Q: What is the target?

A: A fungal protein from Leotiomyceta, possibly just one domain of it, annotated as containing a prolyl 4-hydroxylase alpha subunit Fe(2+)/2-oxoglutarate dioxygenase domain. The site spans largely hydrophobic strands and the neighboring helices and loops.

Q: The target sequence is: MMEDLQVTRYLEGQQYTNHYDWAANPAARNQTTNRETTFFAVLDVECASCGTRFPKISVDWGVEDERWCNLVDCAAQTELTVRAVAGSAVFWRNLHSDGTGDARTLHAGLPAVGGKKIGLNIWTRRGV

The starting 64-residue minibinder is: MKRFAFLGEDSPLEIPSFEEIEKMSKEEKKELSEKVNKFIKENNIDDLLIFDPETGSLLDIREK

Here is the predicted structure of the unmutated complex.
Amino acid sequence: MMEDLQVTRYLEGQQYTNHYDWAANPAARNQTTNRETTFFAVLDVECASCGTRFPKISVDWGVEDERWCNLVDCAAQTELTVRAVAGSAVFWRNLHSDGTGDARTLHAGLPAVGGKKIGLNIWTRRGV
Amino acid sequence: MKRFAFLGEDSPLEIPSFEEIEKMSKEEKKELSEKVNKFIKENNIDDLLIFDPETGSLLDIREK
């Protein structure tokens, strides 16, 4: 099941603080589904350093292919920061196979310093 | 461990521009969403992935 796609505009200085795309208690929100996957694409970007940060995902970029540094902040070794590159996208699975939320998917949209960022979200849902 | 997954040119995912999306009908937007989801399923993407628009490559950084 797919949600209607959503275009999100971040104006100068706007951010989206740490959150999950999945709901911890869907029933309390009168929901019979939960967000299984997130696809986030950058459609337009003017800001610098306004990527998406996953504070609970650590990657040793020193042992990975150097091409990663075009798409992620390779200096940030304790948390994954995906750069805001026009035309690029990041995809992740929000739920474990048993339907519980994956805590590693905690993420934030960093402040849009220096101009706007326009993103595209495509979510899929599964029954709870 | 190496986590590069390079997809050939045969099935690159194209991300429309903001201007193109603004011109889309509701049905065209639904078709885009379905195309993206089909691409994810066909490439067996189970975990975190970053799409590189210059090469059309997919990079999976999490283990199963």

How are its variants judged?

A: Every structure and binding outcome here is computed, not measured. Each variant is built on and compared with the reference, the best design so far. Mutations are always in the binder.

Q: Take F6W+I40M+R62Q. F6 rests on target R67, I40 on target F91, and R62 has no steady partner. Does the predicted grip weaken or strengthen?

A: It weakens. W6 hydrogen-bonds to target D65 and M40 also reaches target F39, but binder D46 loses its backbone hydrogen bond to target R93. The contacts single out no cause.

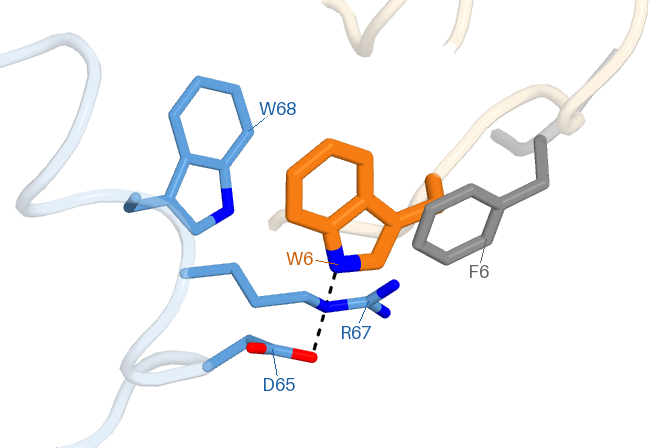
F6W near target D65, R67 and W68; close-ups show old side chains gray, new ones orange and target residues blue. Only one of the repeated predictions is pictured each time, with dashes for its possible hydrogen bonds; the text counts only contacts that most of the models share.

Q: F4 lies against target W68, and I15 against target F39 and A41. Is F4R+I15W expected to engage more strongly?

A: No, less strongly, with no reliable placement. Arginine may suit the aromatic neighbor poorly, or tryptophan may be too bulky.

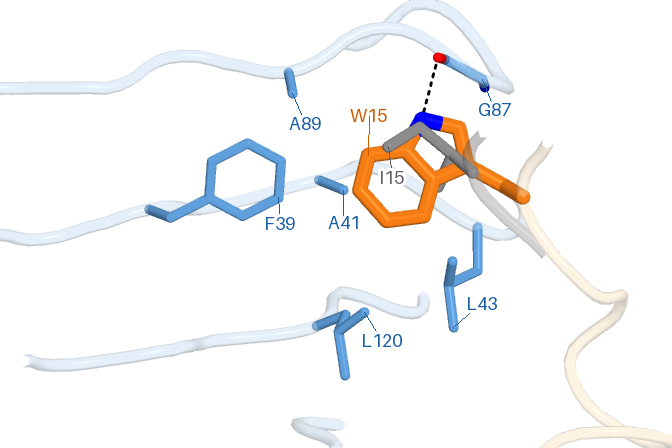
I15W near target F39, A41 and L43.

Q: In the first helix, F18 meets target V7, L43 and I118. L32 grazes target L5 and L120, and R62 is free. Is the predicted effect of F18R+L32R+R62E on affinity positive, negative or null?

A: Strongly negative, and the binding geometry becomes uncertain. Pushing arginines into a hydrophobic patch is the likely cost.

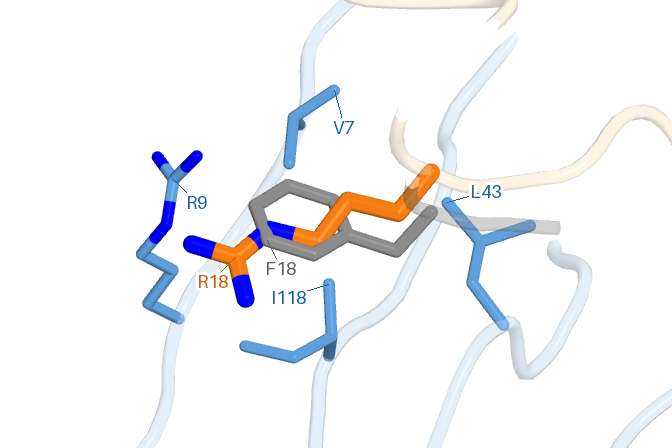
F18R near target V7, R9, L43 and I118.

Q: K29 touches target L5, I40 target F91, and P53 target G87 and S88. What does K29L+I40K+P53H do to the modelled grip?

A: It weakens it greatly, leaving no trustworthy pose. A charge beside target F91, or losing proline's rigidity in the loop, could be responsible.

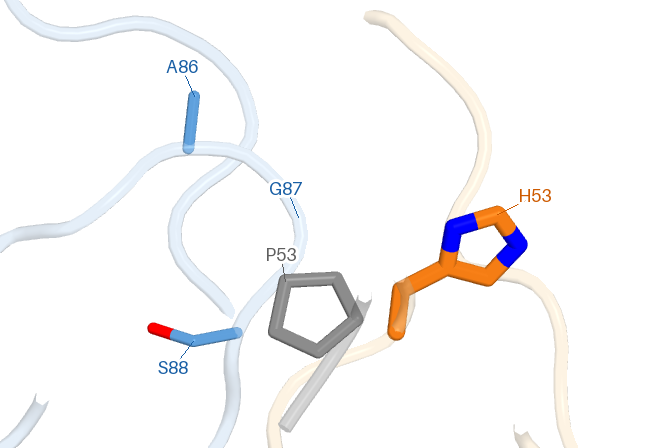
P53H near target A86, G87 and S88.

Q: D47 skims target F91, W92 and R104, F51 pairs with target A89, and L59 contacts target W68. Should D47E+F51L+L59F engage more strongly?

A: No, about as strongly in the prediction. E47 forms a salt bridge with target R104, while L51 and F59 keep the old contacts, apparently as adequate hydrophobic substitutes.

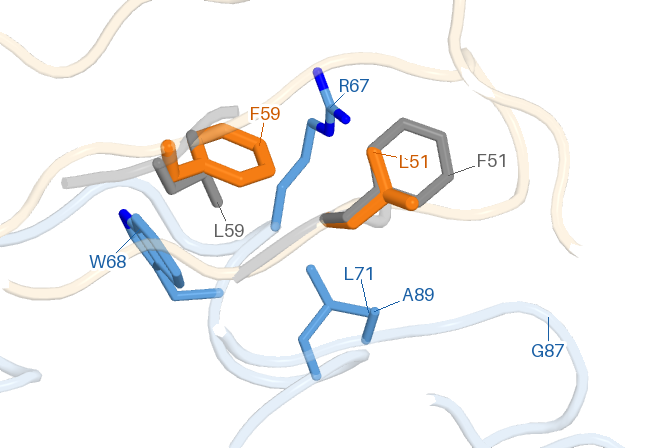
F51L and L59F near target R67, W68, L71 and A89.

Q: F6 sits on target R67, F18 on target V7, L43 and I118, and I45 on target F91. How does F6K+F18Y+I45P affect computed affinity?

A: Positively, so this becomes the reference. K6 has no steady contact. Y18 stays on target L43 and I118 and hydrogen-bonds to target R9. P45 keeps target F91 and takes over from binder D46 in bonding through its backbone to target R93. Either could help.

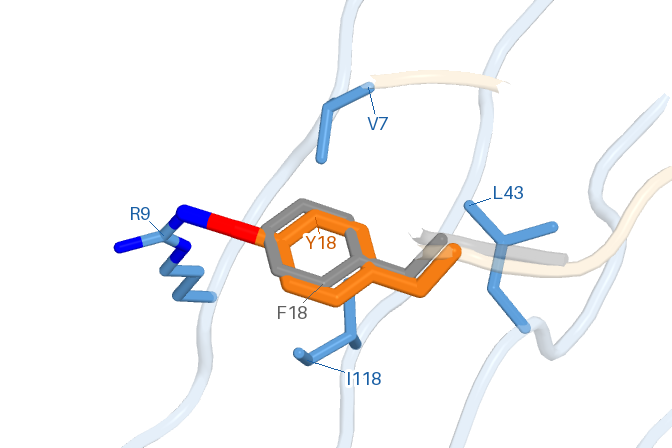
F18Y near target V7, R9, L43 and I118.

Q: On the second strand, L49 and F51 pair with target F91 and A89 through both backbone and side chain. Does L49Q+F51Q weaken or strengthen the predicted grip?

A: It weakens it. The backbone hydrogen bonds survive but the side-chain packing goes, suggesting that strand pairing needs hydrophobic support.

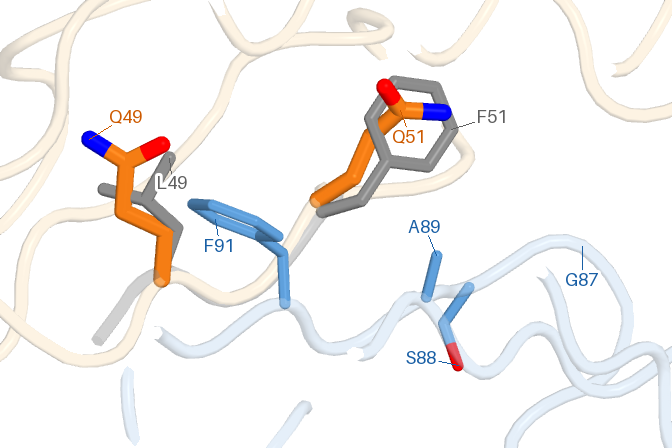
L49Q and F51Q near target A89 and F91.

Q: L49 lies on target F91, and I61 on target W68. Is L49M+I61K predicted to engage more strongly?

A: No, about as strongly. M49 preserves both pairing and packing, probably because it is still nonpolar, and K61 shifts to target V59.

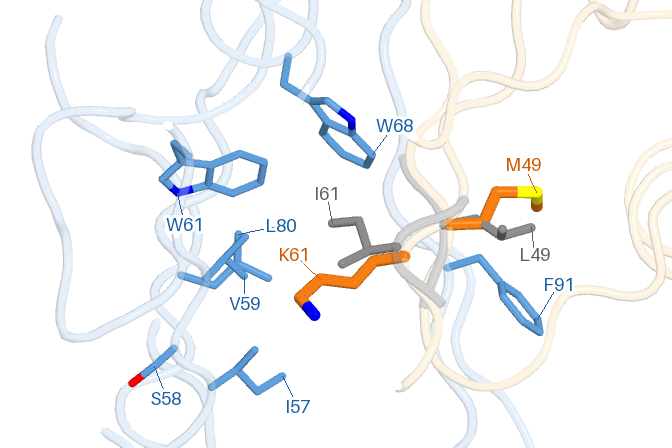
L49M and I61K near target V59, W68 and F91.

Q: M1 touches target E64, I15 covers target F39 and A41, and E22 forms a salt bridge with target R9. What is the expected effect of M1E+I15E+E22Q on affinity?

A: Negative. E1 and Q22 have no steady partners, and E15 keeps target A41 but loses F39. Lost hydrophobic cover and the broken salt bridge are both plausible causes.

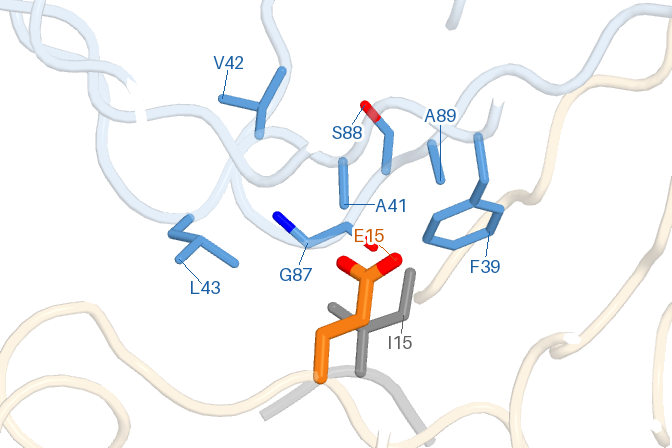
I15E near target F39 and A41.

Q: D47 now has a salt bridge with target R104, while E9 and E54 make no lasting contact. What happens to the modelled grip with E9K+D47F+E54K?

A: It strengthens, giving a new reference. F47 nestles against target I57, R104 and T105 and pairs its backbone with target R93. The lysines remain free, so the ring is the likeliest contributor, though overall charge changes too.

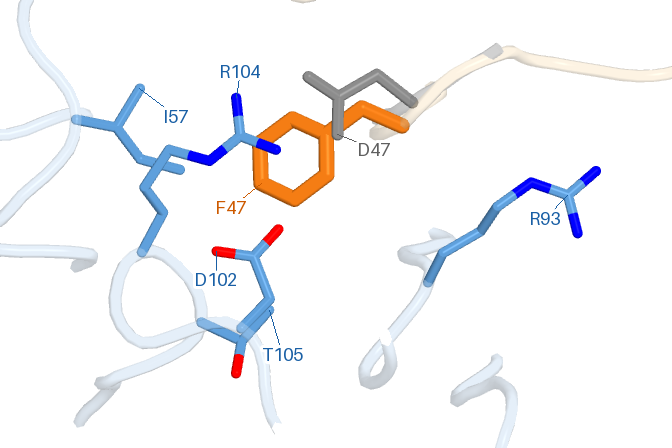
D47F near target I57, R93, R104 and T105.

Q: Y18 hydrogen-bonds to target R9, N44 brushes target R93, and E63 forms a salt bridge with target R104. Should Y18F+N44Q+E63D engage more strongly?

A: No, the prediction is about level. F18 packs against target V7, R9, L43 and I118, Q44 is free, and D63 keeps the bridge. The tyrosine hydroxyl seems dispensable.

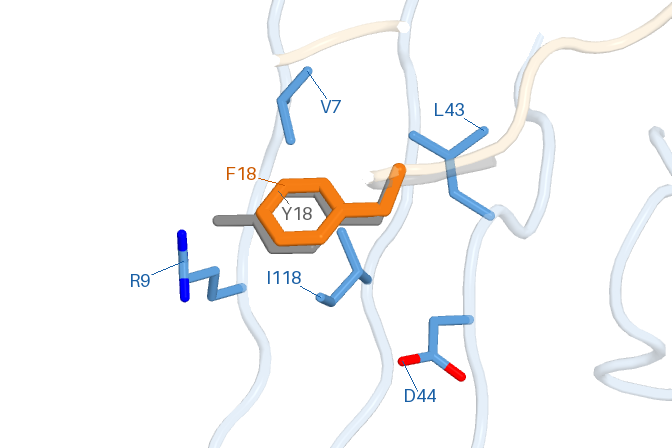
Y18F near target V7, R9, L43 and I118.

Q: Y18 covers target V7, L43 and I118, F47 covers target I57, R104 and T105, and E63 also meets target R104. Is Y18L+F47D+E63P positive, negative or null for predicted affinity?

A: Negative. L18 loses target V7 and R9. D47 bridges to target R104 but gives up the ring's packing, although P63 reaches target I57 and R104. Removing the aromatic rings probably costs more than these contacts return.

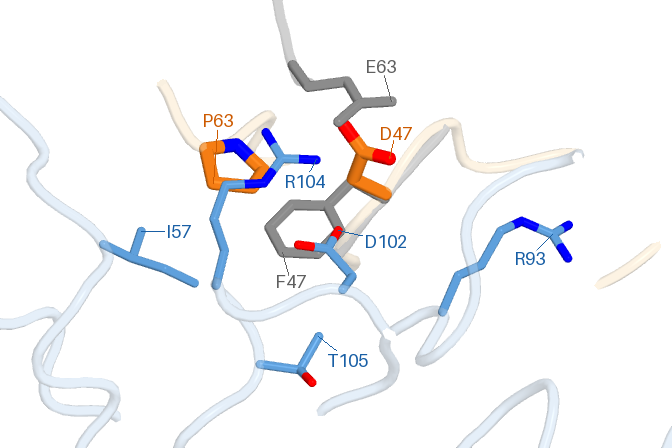
F47D and E63P near target I57, R104 and T105.

Q: K6 grazes target W68, I21 rests on target L43, and F51 on target A89. Does K6F+I21L+F51I weaken or strengthen the computed grip?

A: Neither, it is essentially unchanged. F6 packs against target R67 and W68, L21 makes only glancing contacts, and I51 holds target A89. Position 51 again seems content without a ring.

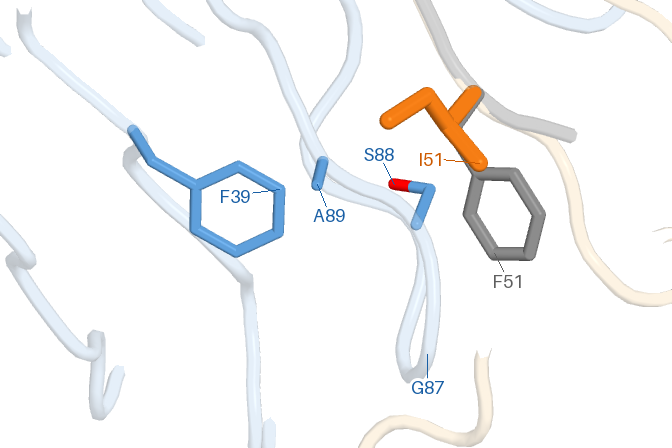
F51I near target F39 and A89.

Q: P16 lightly touches target L43, and I40 leans on target F91. Is P16R+I40D expected to engage more strongly?

A: No, far less strongly, and the binder shifts. R16 pairs its backbone with target A89. D40 leaves target F91 for a salt bridge with target R93, close to the like charge of target E36. Losing a hydrophobic anchor may drive the move.

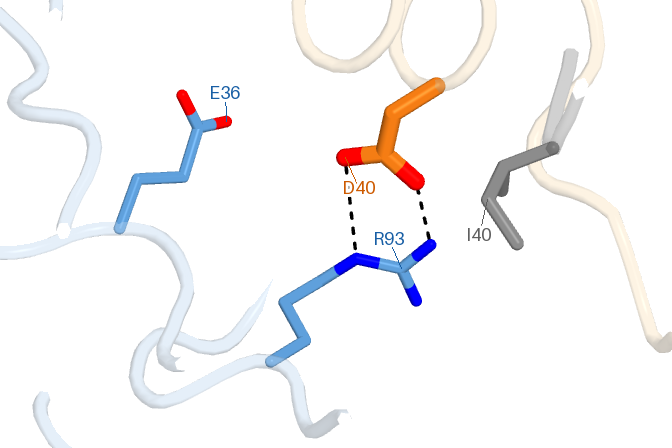
I40D near target E36 and R93, with the old binder laid onto the new pose.

Q: On the first strand, R3 hydrogen-bonds to the backbone of target S58 and touches target V59. I21 contacts target L43. How does R3F+I21L affect predicted affinity?

A: Positively, and it becomes the reference. F3 packs against target I57 and R104 and pairs its backbone with target S58, while binder A5 gains target W61 and E64. L21 still touches target L43 and appeared earlier in a neutral variant, so F3 probably matters more.

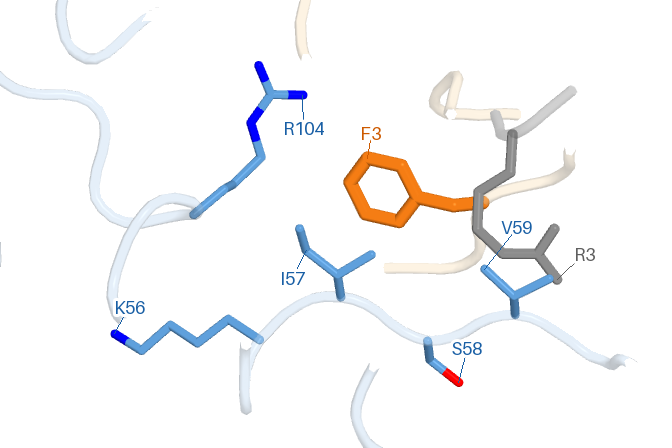
R3F near target I57, S58, V59 and R104, with the old binder laid onto the new pose.

Q: I40 meets target F91, and L48 sits among target F54, L80, V90 and W92. What does I40L+L48V do to the modelled grip?

A: It weakens it greatly. L40 retains target F91, but V48 loses leucine's partners and also contacts target F91. Valine is probably too short to fill that pocket.

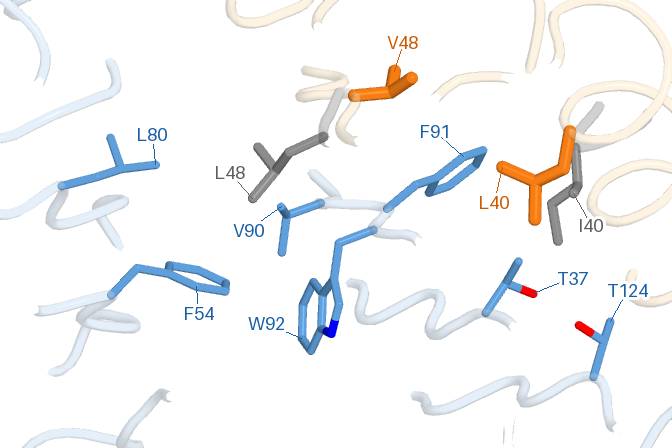
I40L and L48V near target F54, L80, V90, F91 and W92.

Q: L7 and L59 both touch target W68, and P16 skims target L43. Is L7F+P16K+L59F predicted to engage more strongly?

A: No, less strongly. F7 moves to target R67, F59 spreads over target R67, W68 and L71, and K16 still barely reaches the target. Binder F51 loses its packing on target A89. L59F was tolerated earlier, so the other mutations or crowding between the rings may be responsible.

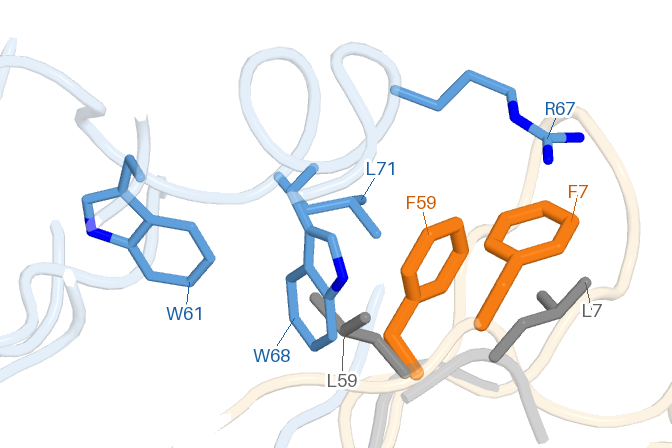
L7F and L59F near target W61, R67, W68 and L71.

Q: F4 grazes target V59 and E64, L48 fills its pocket, and D52 touches target L71. What is the computed effect of F4Y+L48H+D52E on affinity?

A: Strongly negative. Y4 and E52 make only faint contact. H48 pairs its backbone with target F91 but loses the pocket, and binder F47 loses target R93 and R104. Histidine is probably too polar for that cavity.

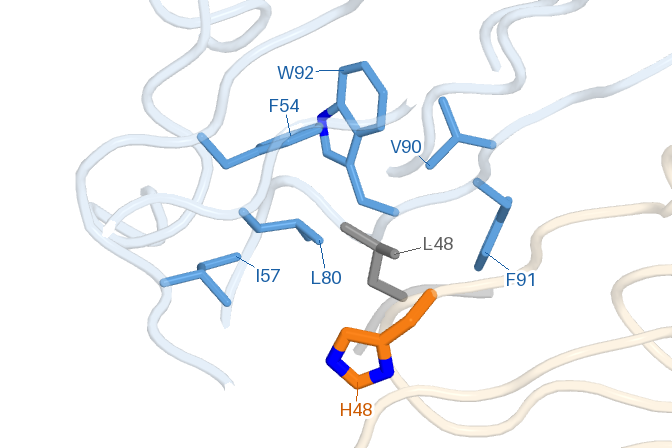
L48H near target F54, L80, V90 and W92.

Q: Which design is best overall?

A: The one combining F6K+F18Y+I45P, E9K+D47F+E54K and R3F+I21L. It is predicted to bind far better than the start, with a confidently modelled interface.

Its sequence is: MKFFAKLGKDSPLEIPSYEELEKMSKEEKKELSEKVNKFIKENNPDFLLIFDPKTGSLLDIREK

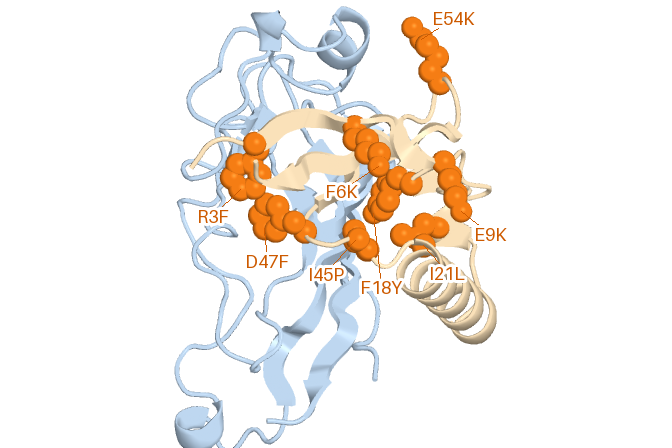
The final complex, with the target pale blue, the binder pale orange and side chains that differ from the start as orange spheres.

Q: What does this target want from a binder?

A: The predictions favor a strand paired with target A89 and F91, with hydrophobic side chains at binder positions 49 and 51 and leucine at 48, reaching target F54, L80, V90 and W92. They favor phenylalanines at binder positions 3 and 47 against target I57 and R104, tyrosine or phenylalanine at 18 over target L43 and I118, and isoleucines at 15 and 40 against target F39 and F91, respectively.

They disfavor shortening binder L48, putting charged or polar side chains on these hydrophobic anchors, and trading packing for a salt bridge. Because the mutations come in groups, each single-position preference remains an inference.